User: The surface a binder has to cover here is one face of the UPF0250 protein CL799_03335, from Gammaproteobacteria, where a helix, the edges of several strands and the loose start of the chain come together. The binder is a nanobody, and both chains are numbered sequentially from their first residue.
Target: MNKESLLEYPTEFPIKALGRKHPDFREHVLKVIAIHAQFDNENDVREQISSNGNFISVTVTFMAENQEQVDSIYQSLHEHELVLMVF
Starting nanobody: DVQLVESGGGLVQAGGSLRLSCAASGFTGIIIQEYWGRQAPGKGREWVSGINLKKGVAAYASSVKGRFTISRDNAKNTLYLQMNNLKPEDTALYYCVKFPLYSGSGSNDPNNFRYWGQGTQVTVSS

Backbone model:
């Protein structure tokens, strides 16, 4: 059994949100994460559209300060109507 | 103690089927989603299929959609992956992931981020 926890904070941390293709998906994901973390919209964000164009993912890399911050981001993303999965 | 045990892997000919199971115990947090990932030799980890437990919806990577079906038996706390029409490129170590979150009052276990088991090997011969 493996556990990704036991991170030593602060640490760079990539968070990914997956949803169905939507023109505002990136903006919604970034707004949610920005409530809890600081990052550079141009350099810390990666966007992918699936090969058939039905799904989009957004990955934001930020400096995570503690587990409560990371969990708050995951909870907020997971609850968002446009987000199917978080990673 | 948290335990995740994958099973159901094996050697199968192309076109065949396998059903993977992931039995879980010992979790104390709220699980918001569960998914299967895989890792082929010399390649990075790839997400395969997942369930958003709050919304009750399943999603699939394009490489497996139509061939794989994710399901859950809530009474047994077991996640399944039915894999049909297997191809050699499906050969990988398959692992399940459970995604707990803290309660709304703060963290009781700051190290309880994501859990996955040792995996179960699926080998598809041509």
What does the reference do on that surface?

Expert: It grips three areas. At the end of the target's helix, around H78 and E79, the binder's I32 and N52 touch H78, while K54 forms a salt bridge with E79 and K55 hydrogen-bonds to the backbone of H78, H80 and V83. On the strands, Y35 and W47 lie against F87, with Y35 also on M85 and W47 on L18. The long CDR3 loop covers the rest: F99, L101 and Y102 lie along the helix, while D109, N111, F113 and R114 meet the first residues of the target and F13. Both the structures and the rankings discussed here come from computation on modelled complexes; nothing has been measured in a laboratory.

User: Take a first variant, L53Y with N112W. L53 is in CDR2 and N112 in CDR3, and neither does much in the reference. What do two large aromatic side chains change?

Expert: L53Y with N112W comes out level with the reference in the prediction, so the reference stays. Y53 finds no lasting partner on the target. W112 does, settling on Y74 and Q75 of the helix, but the binder shifts as a whole, and Q33 loses V86 while K55 loses E81. Perhaps the new aromatic contact is simply offset by those losses.

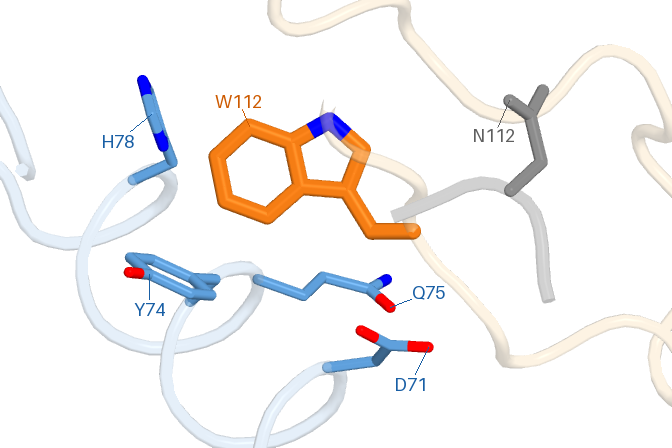
Close-up of N112W, with the old binder laid onto the new pose: old side chain gray, new one orange, and target residues D71, Y74, Q75 and H78 blue. Dashes in these pictures mark polar contacts in a single prediction; the description keeps to bonds found in a majority of the models.

User: Next, F99L with D109E, both in CDR3. F99 rests on the target's Y74 and V86, and D109 has a salt bridge with K3. Does trimming one and lengthening the other matter?

Expert: In the prediction, F99L with D109E neither gains nor loses ground, and the reference is unchanged. L99 keeps Y74 but no longer reaches V86, as might be expected of a smaller side chain. E109 keeps its negative charge yet loses the salt bridge with K3. That both losses cost so little suggests that neither contact is essential in this design.

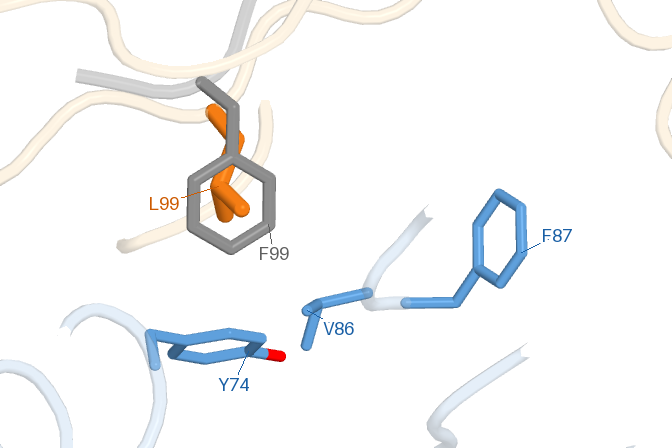
Close-up of F99L, with target residues Y74, V86 and F87.

User: What about I51P in CDR2 with S107E in CDR3? I51 only comes near the target's M85, and S107 has no lasting contact.

Expert: I51P with S107E comes out far behind in the prediction, so the reference holds. The model gives no trustworthy placement for this variant, which leaves no new contacts to read. The old ones don't explain the size of the drop either, since neither side chain was doing much on the target. Which substitution does the damage is unknown.

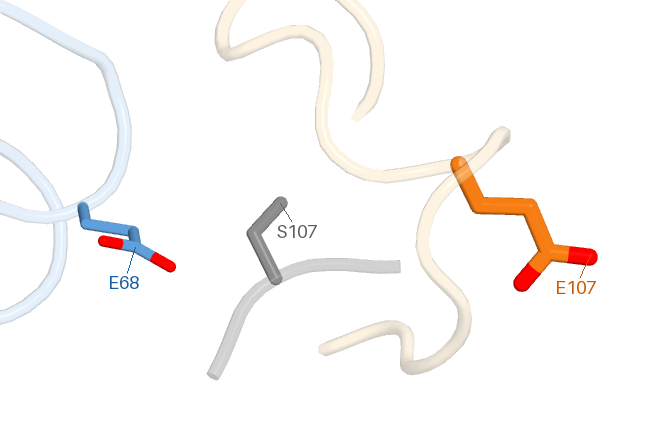
Close-up of S107E, with the variant laid onto the earlier design's pose and target residue E68 drawn.

User: Now F99H with N112R. Position 99 faces Y74 on the helix, and position 112 is near K3 and S5 at the start of the target. Isn't an arginine beside a lysine a risk?

Expert: F99H with N112R comes out ahead in the prediction and becomes the new reference. R112 does sit close to K3, like charge near like, but its side chain also hydrogen-bonds to the backbone of E4. H99 keeps Y74 and gives up V86. Elsewhere, Q33 gains a hydrogen bond to H78. The longer, polar arginine may be what helps at 112, though the two substitutions are not separated.

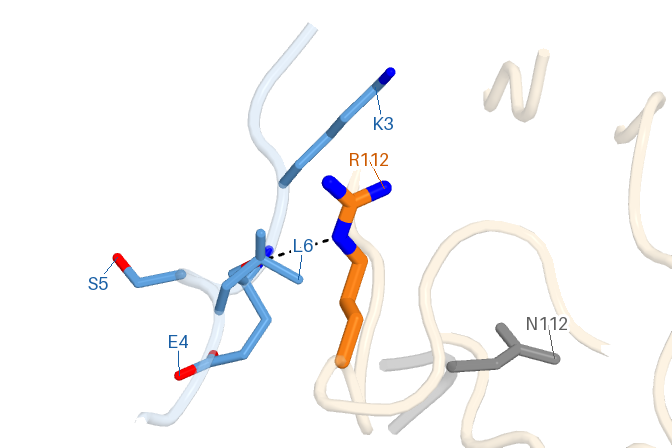
Close-up of N112R, with target residues K3, E4, S5 and L6.

User: From that reference, consider I32E in CDR1 with F113M in CDR3. I32 lies on the target's Y74 and H78; F113 lies on E4, L7 and F13.

Expert: This one, I32E with F113M, lands far behind in the prediction, and the reference stays. E32 still holds H78, now with a hydrogen bond, but loses Y74. M113 leaves E4, L7 and F13 for D71 and Y74. The binder shifts, and N52 loses its contacts with H78. One possible reason is that a charged side chain suits the greasy spot of I32 poorly, but F113M may share the blame.

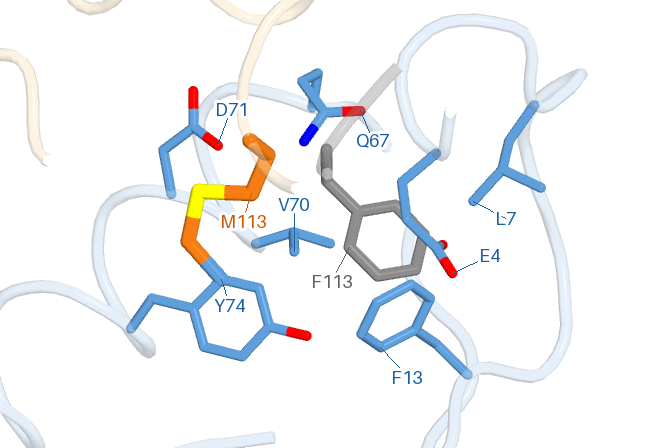
Close-up of F113M, with target residues E4, L7, F13, Q67, V70, D71 and Y74.

User: Try Q33M with K55Q. In the reference, Q33 hydrogen-bonds to H78 and to the backbone of V86, while K55 hydrogen-bonds to the backbone of H80, E81 and V83.

Expert: The prediction puts Q33M with K55Q far behind, so nothing is carried forward. No reliable pose comes with it, so only the old contacts can guide us. Both residues are polar anchors at the end of the helix and the turn after it. Methionine cannot replace glutamine's hydrogen bonds, and glutamine is shorter than lysine and uncharged, which plausibly weakens this corner.

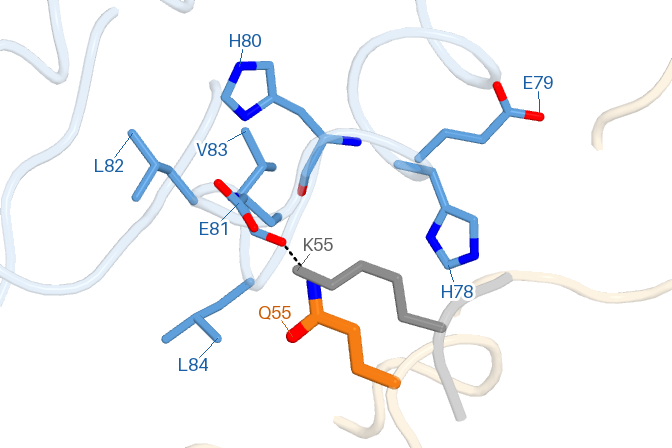
Close-up of K55Q, with target residues H78, E79, H80, E81, L82, V83 and L84.

User: And N52E with Y102S? N52 is in CDR2, with its side chain hydrogen-bonded to the backbone of H78 and L84. Y102 is in CDR3, lying on Q67.

Expert: N52E with Y102S comes out far behind in the prediction, and the reference remains. Again the model cannot place the variant dependably. Glutamate is larger than asparagine and negatively charged, so it may not fit the same space. Serine is too small to cover Q67 as tyrosine does, although the hydrogen bond from Y102 to D71 uses the binder's backbone and doesn't depend on the side chain. The two effects can't be told apart.

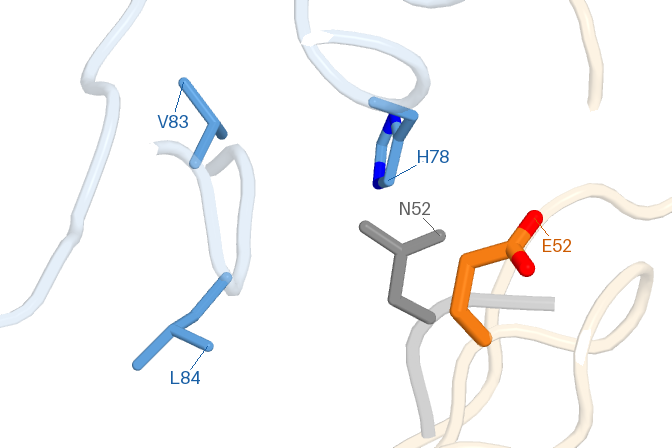
Close-up of N52E, with the variant laid onto the earlier design's pose and target residues H78, V83 and L84.

User: What if N52 becomes threonine instead, with N111S in CDR3? N111 pairs backbone to backbone with the target's L7, adds a side-chain hydrogen bond to the L7 backbone, and touches Y9.

Expert: N52T with N111S also falls far behind in the prediction, so the reference is kept. There is no dependable pose to compare. Both substitutions replace an asparagine with a smaller polar group, which may not span the same hydrogen bonds. That is an inference from the old contacts, and it doesn't say which position matters more.

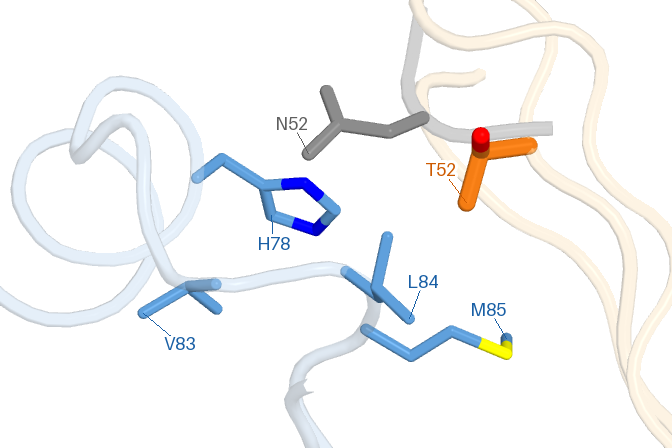
Close-up of N52T, with target residues H78, V83, L84 and M85.

User: Consider Y102L with F113W. One swaps an aromatic for an aliphatic side chain beside the helix; the other puts a larger aromatic near E4, L7 and F13.

Expert: Y102L with F113W comes out behind in the prediction, and the reference stands. L102 actually touches more of the target, adding V70 and D71 to Q67 and keeping the backbone hydrogen bond to D71. W113, though, keeps only E4 and loses L7 and F13. The bulk of tryptophan may not fit that pocket, but a cost from Y102L can't be ruled out.

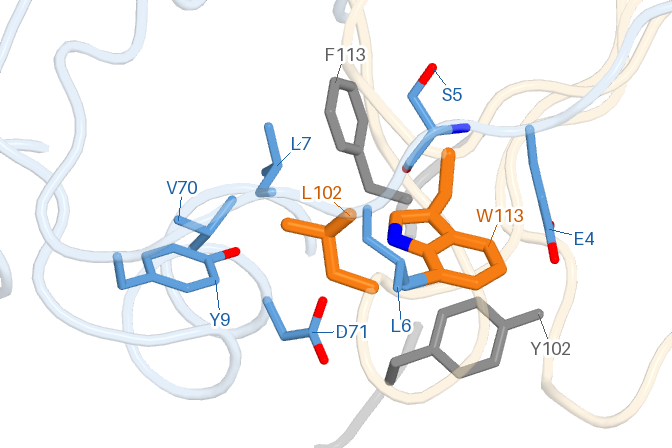
Close-up of F113W and Y102L, with target residues E4, S5, L6, L7, Y9, V70 and D71.

User: How about F113R with R114A, which moves the arginine one place along CDR3? R114 lies on E4 and pairs with it backbone to backbone.

Expert: F113R with R114A comes out behind, by the model's estimate, and isn't carried forward. R113 gains a salt bridge with D71 and lies on Y74, but leaves E4, L7 and F13. A114 makes no lasting contact, and the backbone pairing with E4 goes too. Q33 also loses H78. One new charge pair apparently doesn't repay the lost contacts at the start of the target.

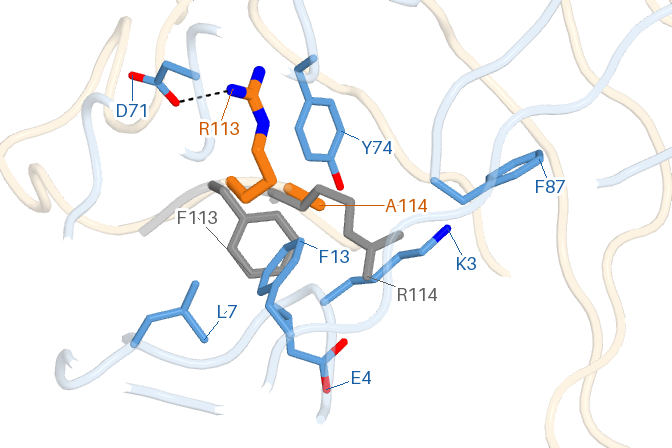
Close-up of F113R and R114A, with target residues K3, E4, L7, F13, D71, Y74 and F87.

User: Then D109P with F113V. D109 no longer has a lasting partner in this reference, and valine is much smaller than phenylalanine.

Expert: D109P with F113V comes out ahead in the prediction and is the new reference. P109 now touches Q67. V113 gives up E4 and L7 but keeps F13 and adds Y74. R112 gains a backbone hydrogen bond to Q67, and R114 gains one to Y74 while losing its backbone pairing with E4. A small apolar side chain seems to suit the spot by F13, which methionine, tryptophan and arginine all left. Still, D109P may contribute as well.

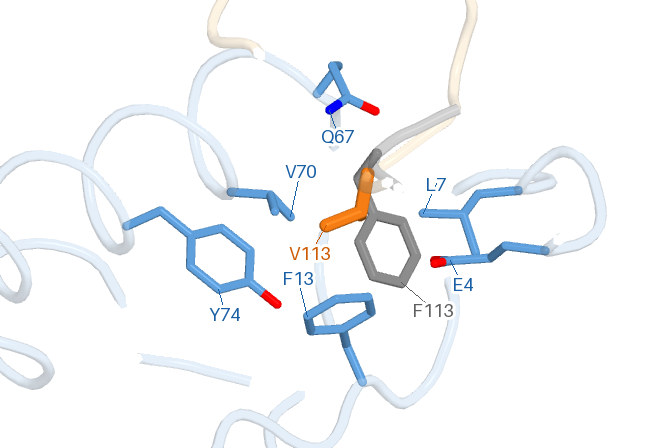
Close-up of F113V, with target residues E4, L7, F13, Q67, V70 and Y74.

User: With V113 in place, look at P110L with R114L. P110 only comes near L6, while R114 has a salt bridge with E4 and a hydrogen bond to Y74.

Expert: P110L with R114L drops far behind in the prediction, leaving the reference as it was. L114 still lies on Y74 but can offer neither the charge for E4 nor the hydrogen bond. L110 makes no lasting contact. The binder shifts, and N52 loses its hydrogen bond to the H78 backbone. Losing arginine's charge is a likely reason, though P110L is not excluded.

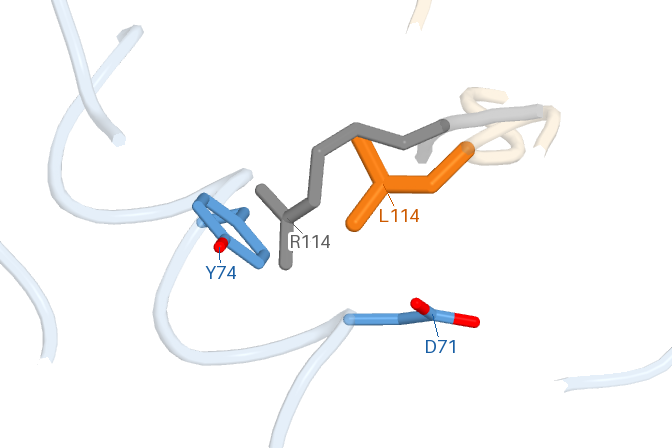
Close-up of R114L, with the old binder laid onto the new pose and target residues D71 and Y74.

User: Next, P110V with V113E. V113 lies against F13 and Y74.

Expert: P110V with V113E ends up far behind in the prediction, and the reference doesn't change. The variant has no pose worth reading. A negative charge beside the apolar ring of F13 is an unfavorable swap for valine, so V113E is a reasonable suspect. P110V came along with it, so the case isn't proved.

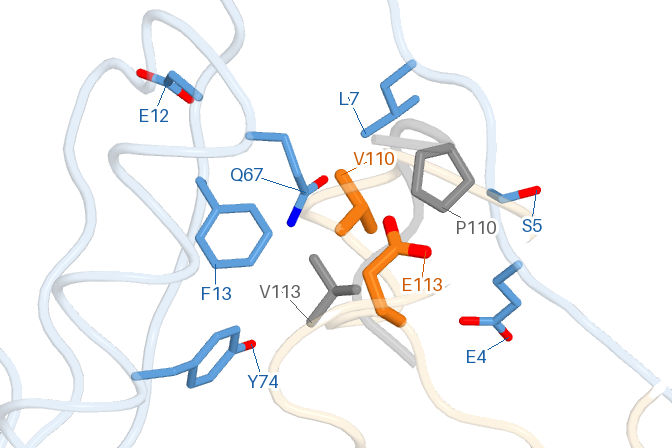
Close-up of V113E and P110V, with target residues E4, S5, L7, E12, F13, Q67 and Y74.

User: Back to CDR2, with N52D and A58T. N52 hydrogen-bonds to the backbone of H78, V83 and L84; A58 has no lasting contact with the target.

Expert: N52D with A58T comes out ahead in the prediction, giving a new reference. D52 drops the backbone hydrogen bonds to V83 and L84 and keeps a hydrogen bond to H78. T58 still touches nothing lastingly. Nearby, K55 now reaches the backbone of H78, and S62 hydrogen-bonds to N54. Aspartate's negative charge may suit a histidine partner, although glutamate didn't succeed here, so charge alone isn't enough.

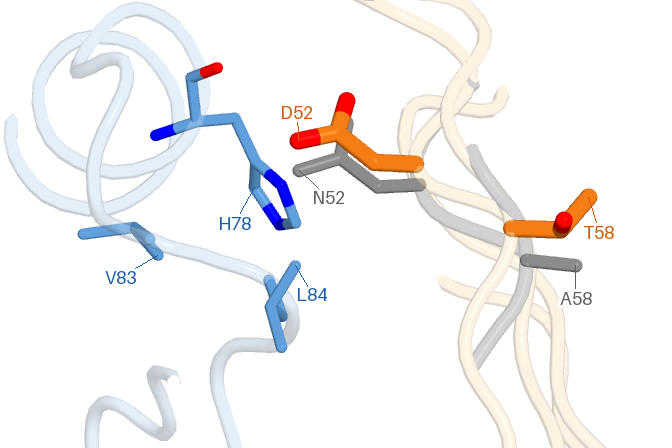
Close-up of N52D and A58T, with target residues H78, V83 and L84.

User: Suppose D52N returns the asparagine while T58 stays, and Y102L is added. What then?

Expert: D52N with Y102L comes out behind in the prediction, so the reference keeps D52 and Y102. N52 regains its hydrogen bonds to the backbone of H78 and L84, and L102 adds contact with Q67. W47, however, loses M85, and K55 loses the H78 backbone. More contacts at the substituted positions don't bring a better ranking. The result fits a preference for aspartate at 52, without isolating it.

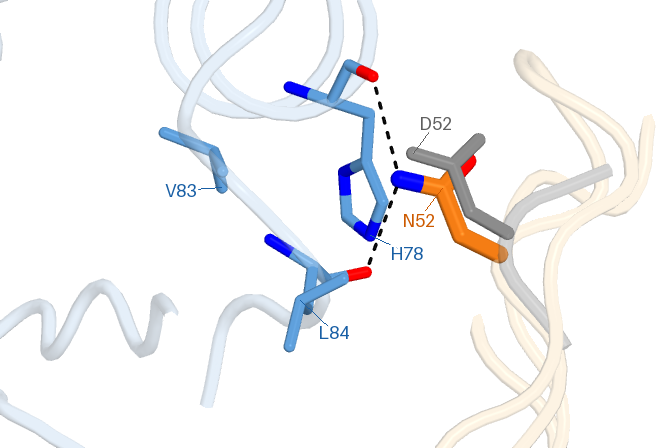
Close-up of D52N, with target residues H78, V83 and L84.

User: And Y102L with S107Y? S107 still has no lasting contact with the target.

Expert: Y102L with S107Y comes out far behind in the prediction, and the reference is retained. The model doesn't settle on a believable pose. Y102's recorded tie to the target is a backbone hydrogen bond to D71, which leucine could in principle keep, so the contacts don't explain the fall. The bulk of tyrosine at 107 may be a problem, but that is only a guess from size.

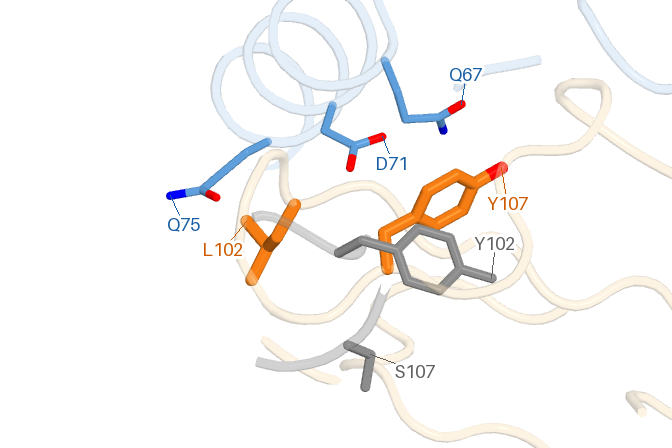
Close-up of Y102L and S107Y, with the variant laid onto the earlier design's pose and target residues Q67, D71 and Q75.

User: What about G50A with D52E, two small enlargements in CDR2? G50 sits near M85, and D52 holds H78.

Expert: G50A with D52E falls far behind in the prediction, and the reference stays put. At the substituted positions little looks wrong: A50 now touches M85, and E52 keeps its hydrogen bond to H78. The losses are nearby, where I32 leaves Q75, Q33 loses its hydrogen bond to H78 and K55 leaves H80. Extra size may disturb this tight corner, but the contacts don't fully account for so large a drop.

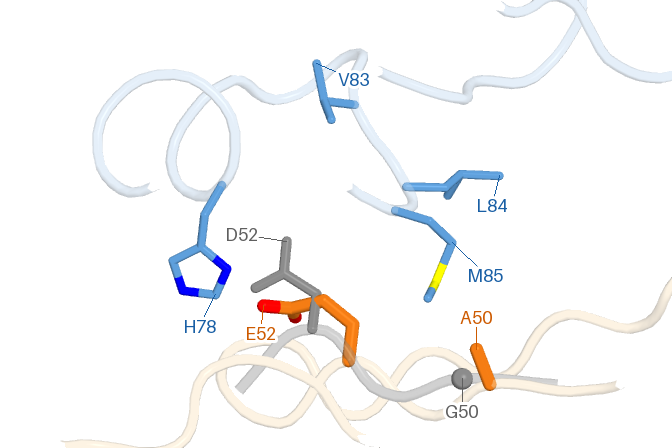
Close-up of D52E and G50A, with target residues H78, V83, L84 and M85.

User: Now L101N with R112Q in CDR3. L101 lies on D71 and Q75, and the side chain of R112 hydrogen-bonds to the backbone of E4.

Expert: L101N with R112Q comes out far behind in the prediction, so both original residues stay in the reference. N101 is left with only a glancing approach to Q75. Q112 keeps L6 and the backbone hydrogen bond to Q67 but loses the one to E4. Glutamine is shorter than arginine and uncharged, which may explain that loss. The fall can't be divided between the two.

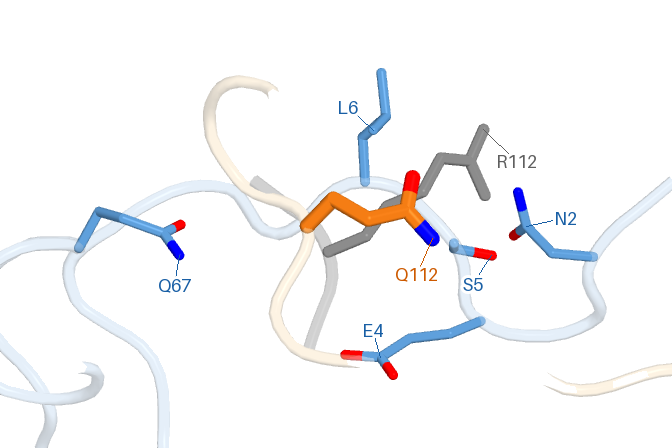
Close-up of R112Q, with target residues N2, E4, S5, L6 and Q67.

User: Finally, D52N with N111T. N111 pairs backbone to backbone with L7 and touches Y9.

Expert: D52N with N111T comes out behind in the prediction, and the reference is unchanged. T111 keeps the pairing with L7 and swaps Y9 for Q67, with a hydrogen bond. N52 again reaches the backbone of H78 and L84, while W47 loses M85. As before, added hydrogen bonds don't lift the ranking. Asparagine at 52 is now behind aspartate in two different pairings.

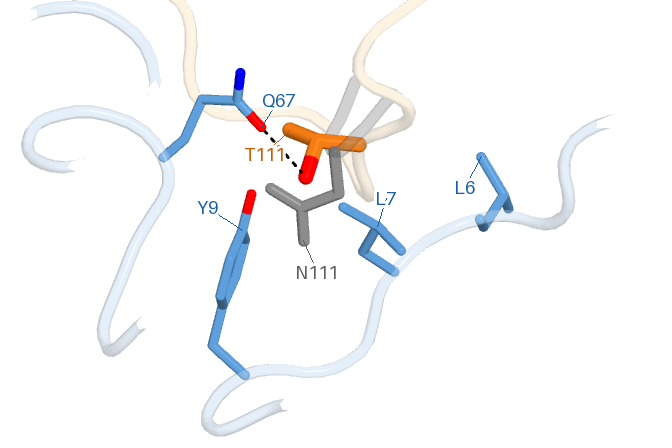
Close-up of N111T, with target residues L6, L7, Y9 and Q67.

User: So which design is best overall, and what does this target want from a binder?

Expert: The best is the reference carrying F99H, N112R, D109P, F113V, N52D and A58T, and it comes out far ahead of the starting nanobody in the prediction.
Final nanobody: DVQLVESGGGLVQAGGSLRLSCAASGFTGIIIQEYWGRQAPGKGREWVSGIDLKKGVTAYASSVKGRFTISRDNAKNTLYLQMNNLKPEDTALYYCVKHPLYSGSGSNPPNRVRYWGQGTQVTVSS

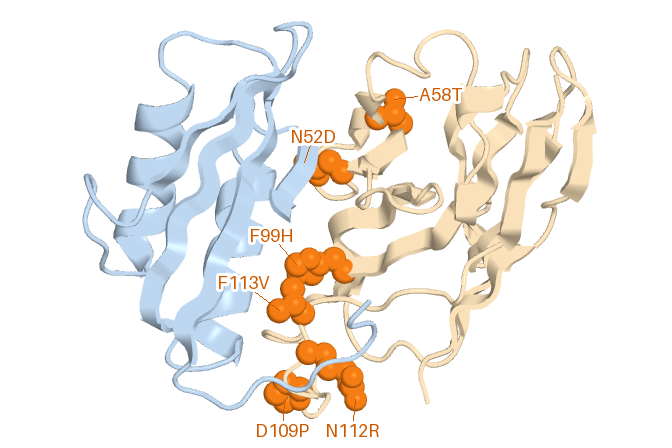
The whole final complex, with the target pale blue, the binder pale orange, and the side chains that differ from the start as orange spheres.

User: And the lessons, position by position?

Expert: Around the target's H78, the predictions favor compact polar side chains: Q33, and D52 over asparagine, threonine or glutamate. K54 and K55 add positive charge, K54 pairing with E79 and K55 holding the backbone around H80. An apolar I32 beside them looks better than an acid. On the strands, Y35 and W47 supply aromatic surface for M85 and F87, but neither was varied, so their importance is assumed.

Along the helix, H99 rests on Y74, and L101 gives apolar cover by D71 and Q75. Y102 is best left alone: leucine trails each time and serine once, always with a partner substitution. At the start of the target, arginines at 112 and 114 serve E4 and Y74, while position 113 wants something small and apolar by F13. N111 also looks worth keeping for L7 and Y9.

What to avoid, on this evidence, is an acid at 113, loss of the arginines, and bulk or charge at 107. Changes at P110, G50 and I51 also went badly, though never alone. Because every variant here pairs two substitutions, these are leanings rather than rules. The wider lesson is that a new contact is no guarantee: several variants gain one and still fall behind when neighbouring contacts slip. Whether the final design truly binds remains to be tested.